# Side-chain swaps in a minibinder against ribosomal RNA large subunit methyltransferase E

The target is bacterial ribosomal RNA large subunit methyltransferase E, or possibly one domain of it: MKQYRDYYFRKAKQENYPARSVYKLQEMDKAHRLLRAGQKVLDLGACPGSWTLYAAERVGPGGWVLGIDLNVPDTVFPEQVTFLQADIFARPPEFLERAEFLAPFDVVMSDMAPKTTGSRFTDQARSIQLVEAAFAVAGEWLAAGGTFIAKVFEGPDVRPFVQSIRPHFTKVSMVKPHSSRAESKEIFILGTGFAPPEPE

The starting design is an 83-residue minibinder: NLLEKAKKYYKLKDELMKQGAEAYIEFLKTLTPLQVVDYFKARAILSGQKLSDEDAIKRYAFILGAEKQYKEYLKEFKEEKKQ

The site centers on target strand residues W64, V81 and T82, flanked by the P61–G63 loop, a loop carrying E79 and Q80, and a helix bearing E97, R98, F101 and L102. The binder meets it mainly through helix 4, with support from helices 2, 3 and 5 and a loop.

All structures and outcomes here are computed predictions, so real binding may differ. Each mutant is made from, and compared with, the baseline, meaning the best design so far. Swaps are always in the binder.

1. I63→R + G65→Q is predicted to be severely damaging. In the baseline, I63 on helix 4 rests against target E79, and G65 in the following loop grazes target R98. The mutant cannot be placed reliably on the target. Arginine might seem a natural partner for glutamate, but both swaps add bulk and may crowd the interface. Their effects cannot be separated here.

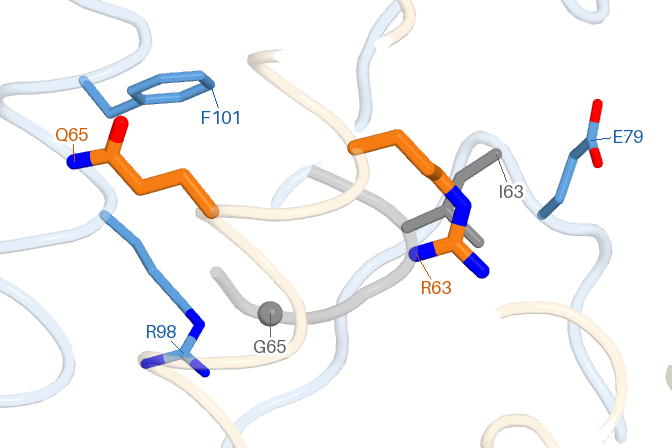
I63→R + G65→Q overlaid on the baseline pose, with old side chains in gray, new ones in orange, and target E79, R98 and F101 in blue. Each close-up shows one of several predicted models, with close polar atoms joined by dashes; the text follows the consensus of the predictions, so the two can differ.

2. G65→P comes out far behind in the prediction. Glycine makes only a glancing contact with target R98, yet with proline no dependable binding arrangement emerges. Glycine allows backbone angles that proline forbids, so the turn between binder helices 4 and 5 may need its flexibility or small size. That would also fit mutant 1.

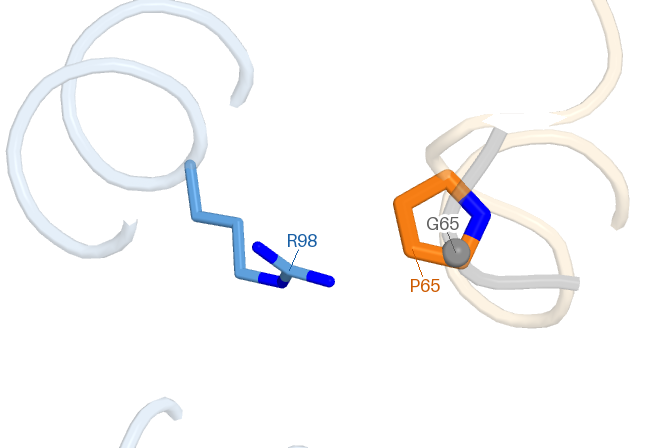
G65→P overlaid on the baseline pose, beside target R98.

3. A61→L is predicted to be very damaging. The alanine, on helix 4, just reaches target F101, and with leucine the binder's placement becomes uncertain. A faint contact with an aromatic ring can look like room for a larger hydrophobic group, but this spot may accommodate little more than a methyl.

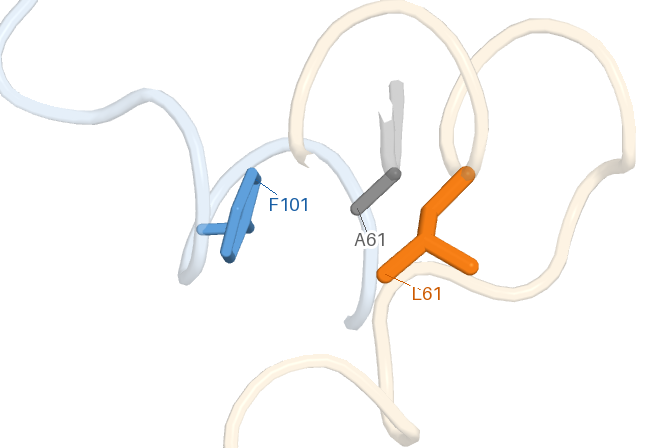
A61→L beside target F101.

4. With S47→T, the design falls far behind in the prediction. This loop serine brushes target P61, whereas the threonine mutant has no trustworthy docking. Threonine keeps the hydroxyl but adds a methyl close to the backbone, which may crowd the contact or reshape the binder's loop.

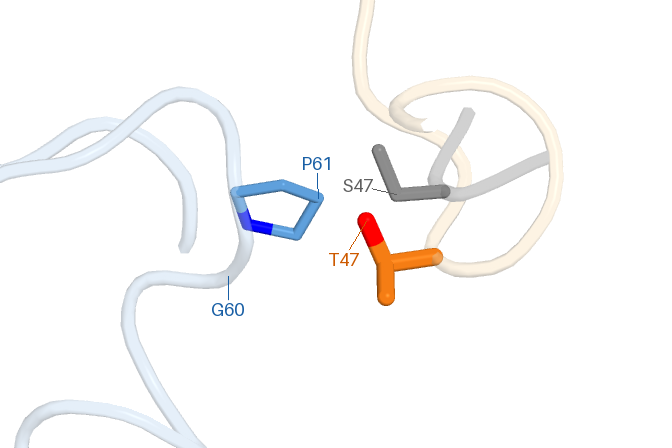
S47→T near target G60 and P61.

5. D14→K comes out behind in the prediction. Neither side chain at this helix 1 position keeps a consistent contact with the target, so contacts do not explain the result. Reversing the charge might alter longer-range electrostatics or interactions within the binder.

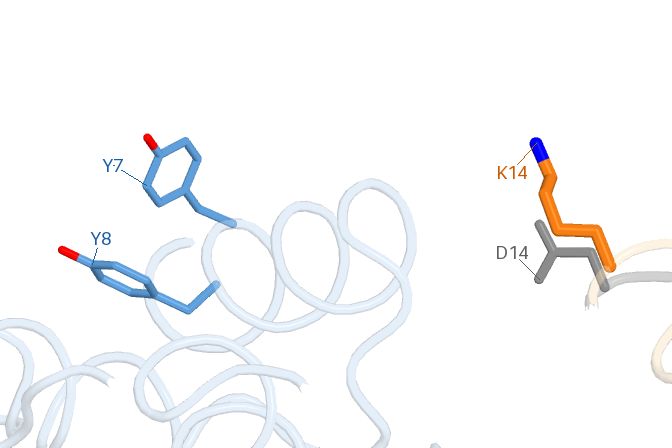
D14→K with target Y7 and Y8.

6. For K13→M, the predicted effect is severely damaging. The lysine on helix 1 lies at the edge of contact with target E79, and the mutant finds no convincing position on the target. Methionine is similarly long but uncharged, which suggests that attraction to the glutamate matters even without close contact.

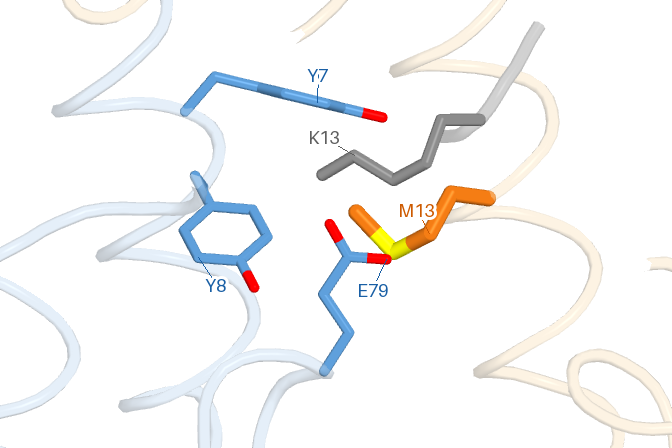
K13→M with target Y7, Y8 and E79.

7. F62→R lands far behind the baseline in the prediction. From helix 4, the phenylalanine nestles among target W64, Q80, V81, T82 and L102. With arginine, no reliable complex is predicted. The likely reason is that this largely nonpolar patch suits an aromatic ring and offers little compensation for stripping water from a charged group.

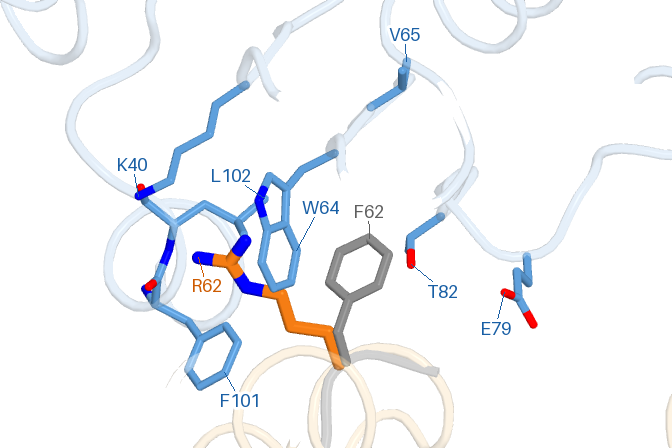
F62→R overlaid on the baseline pose, among target residues including W64, T82, F101 and L102.

8. K68→E is predicted to be highly damaging. The lysine on helix 5 lies against target E97, and after the swap the binder has no well-defined placement. Putting a negative charge beside that glutamate, and next to the binder's own E67, plausibly introduces repulsion.

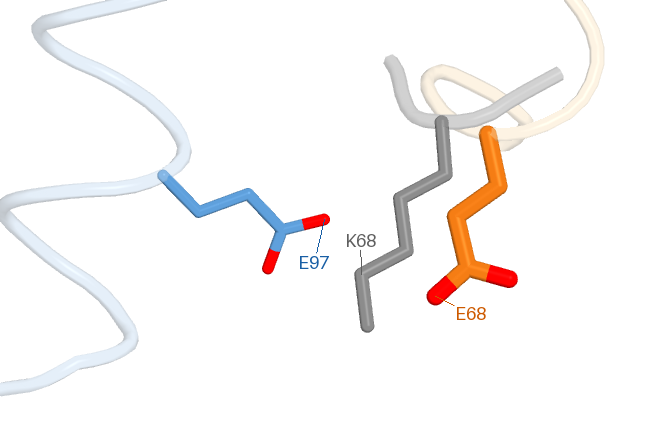
K68→E beside target E97.

9. R43→Y + R59→V comes out far behind in the prediction. In the baseline, R43 on helix 3 forms a salt bridge with target E79. R59 on helix 4 hydrogen-bonds to the backbone of target P61, G62 and G63 and leans on G62 and W64. The mutant cannot be docked with confidence. Tyrosine lacks the charge for the salt bridge, and valine's side chain cannot donate hydrogen bonds, so either swap or both could be responsible.

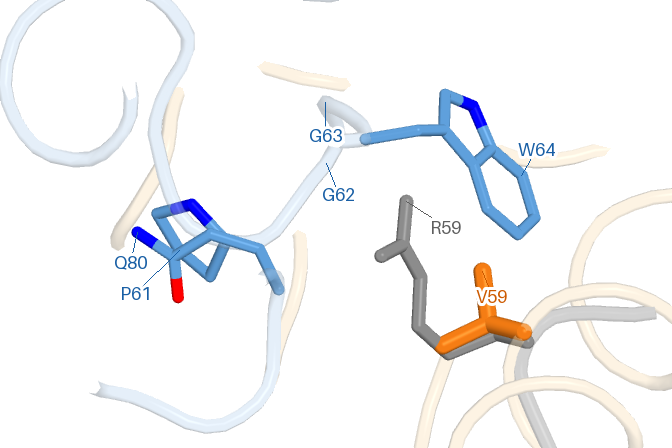
R59→V overlaid on the baseline pose, with target P61, G62, G63, W64 and Q80.

10. D55→E is predicted to be damaging. The aspartate on helix 4 skims target W64, while glutamate makes no lasting contact. The binder shifts, and its Q49 loses a hydrogen bond to the backbone of target G62. The cost of one extra methylene may therefore be paid elsewhere in the interface.

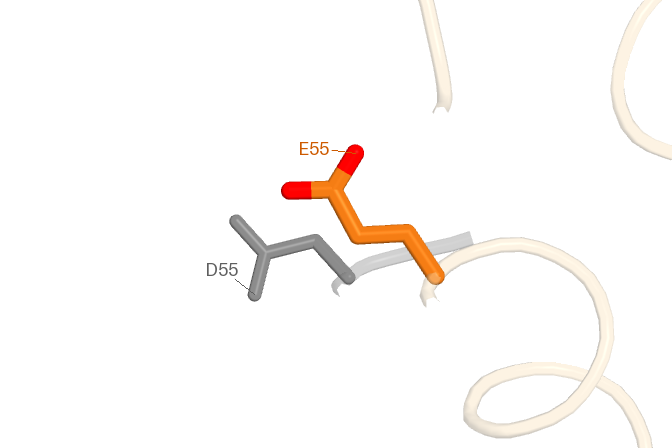
D55→E, with no target residue close enough to be drawn.

11. Q49→Y comes out ahead in the prediction. The loop glutamine touches target G62 and hydrogen-bonds to its backbone. Tyrosine bonds instead to the backbone of P61 and lies against both P61 and G62. The binder also repositions, and its K13 gains a salt bridge with target E79. The benefit could come from a flat ring covering the proline and glycine, from the new charge pair, or from both. This mutant becomes the baseline.

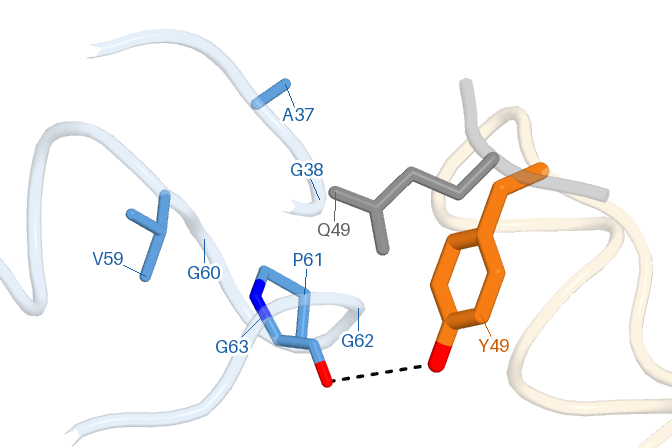
Q49→Y with target A37, G38 and the stretch from V59 to G63.

12. Y49→V + R59→K is predicted to be advantageous. Valine gives up tyrosine's hydrogen bond and sits against target A37, G38 and G62, small residues that a compact nonpolar group can approach closely. Lysine keeps the hydrogen bonds to the backbone of target P61 and G63 and the packing against G62 and W64, but not the bond to G62. The binder moves again, and its F62 loses a contact it has with target F101 in the baseline. A closer fit may outweigh the lost bonds, though neither swap can be credited alone. Both are carried forward.

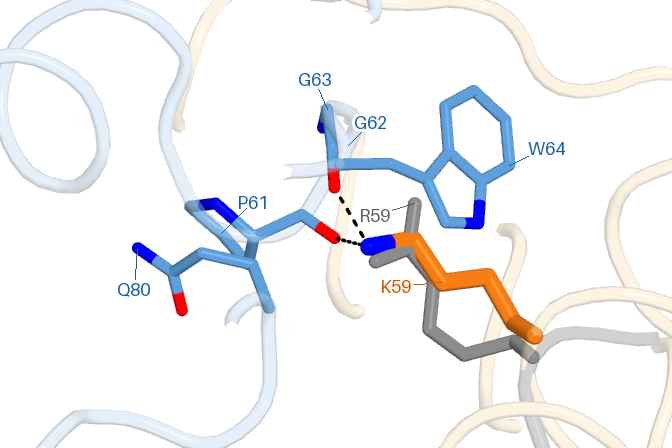
R59→K with target P61, G62, G63, W64 and Q80.

13. I63→V moves the design ahead in the prediction. Valine rests against target E79 just as isoleucine does, while the binder shifts and its K59 stops packing against target G62. No new contact explains the gain. A side chain shorter by one carbon may let helix 4 settle more comfortably, which would be consistent with the result for the bulky arginine in mutant 1. V63 joins the baseline.

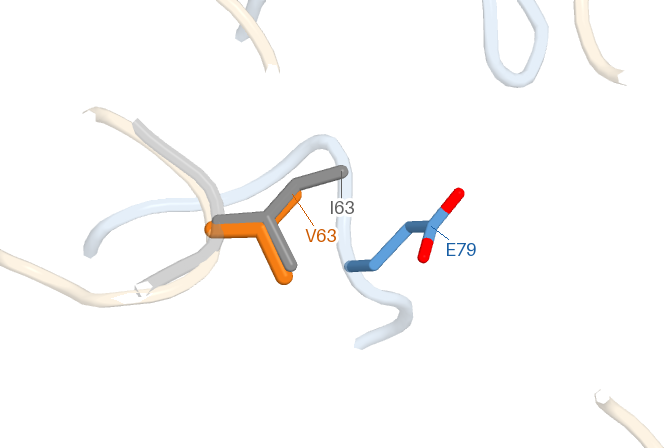
I63→V beside target E79.

14. D55→M is predicted to be tolerated, with essentially no change. Methionine lies against target W64, which aspartate only skims, and binder K59 regains its packing against target G62. Added contacts thus need not improve a design. Mutant 10 has a different baseline, but the comparison suggests that a longer side chain is more acceptable here when it is nonpolar. The baseline keeps D55.

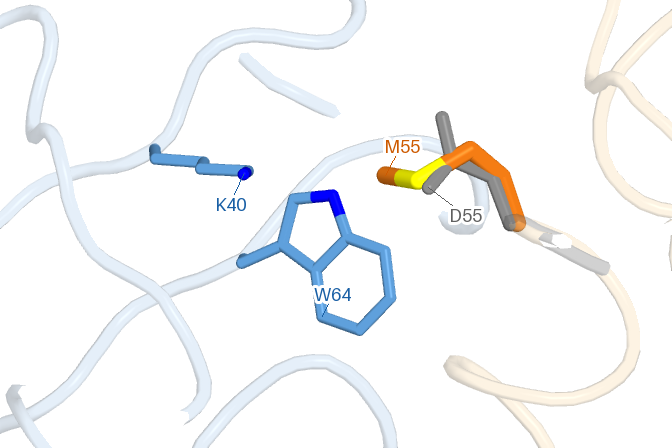
D55→M near target K40 and W64.

15. K59→R falls behind in the prediction. Both residues hydrogen-bond to the backbone of target P61 and G63 and touch W64, so the contacts do not account for the difference. Lysine's smaller tip may fit the loop better. This reversal isolates one swap from mutant 12 and supports lysine in the present design, although it leaves the contribution of V49 unknown. K59 stays.

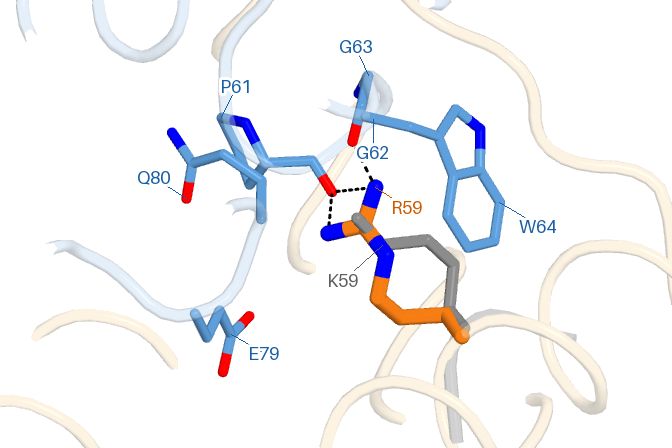
K59→R with target P61 to W64, E79 and Q80.

16. D14→E comes out about level with the baseline in the prediction. Neither residue on helix 1 holds a steady contact with the target. Together with mutant 5, this suggests that charge matters more than length at this position. The swap is not kept.

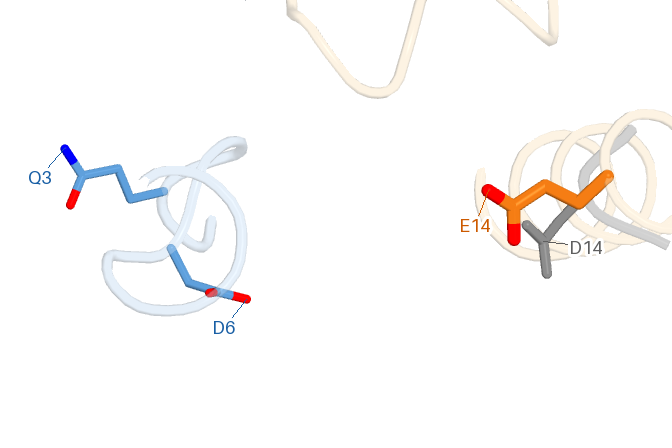
D14→E with target Q3 and D6.

The best design is mutant 13, which carries Q49→V + R59→K + I63→V relative to the start. It comes out far ahead of the starting design, and its interface is predicted with confidence.

Its sequence is: NLLEKAKKYYKLKDELMKQGAEAYIEFLKTLTPLQVVDYFKARAILSGVKLSDEDAIKKYAFVLGAEKQYKEYLKEFKEEKKQ

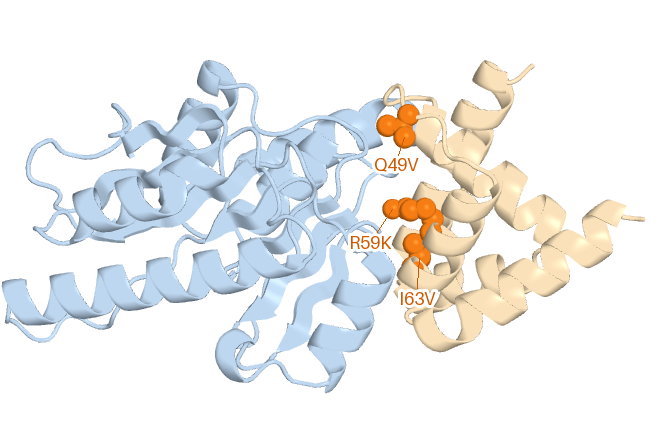
The whole final complex, with the target in pale blue, the binder in pale orange and the side chains that differ from the start as orange spheres.

Against this target, the predictions favor an aromatic anchor surrounded by polar contacts. Binder F62 occupies the patch formed by target W64, Q80, V81, T82 and L102. Beside it, position 59 donates hydrogen bonds to the backbone of target P61 and G63, with lysine preferred to arginine in the final setting. Target E79 receives a salt bridge from binder R43, a hydrogen bond from Y24 and packing from V63, where valine is favored over isoleucine. Binder V49 covers target A37, G38 and G62, though tyrosine also improves on the original glutamine. On the target's helix, R98 pairs with binder E67, and F101 is contacted by binder K58, E67 and Y70.

The predictions also favor keeping binder S47, A61 and G65 small, K13 and K68 positive, and position 14 acidic. They argue against putting arginine in place of the aromatic anchor, lengthening D55 to glutamate, or removing the positive charges at 43 and 59 together.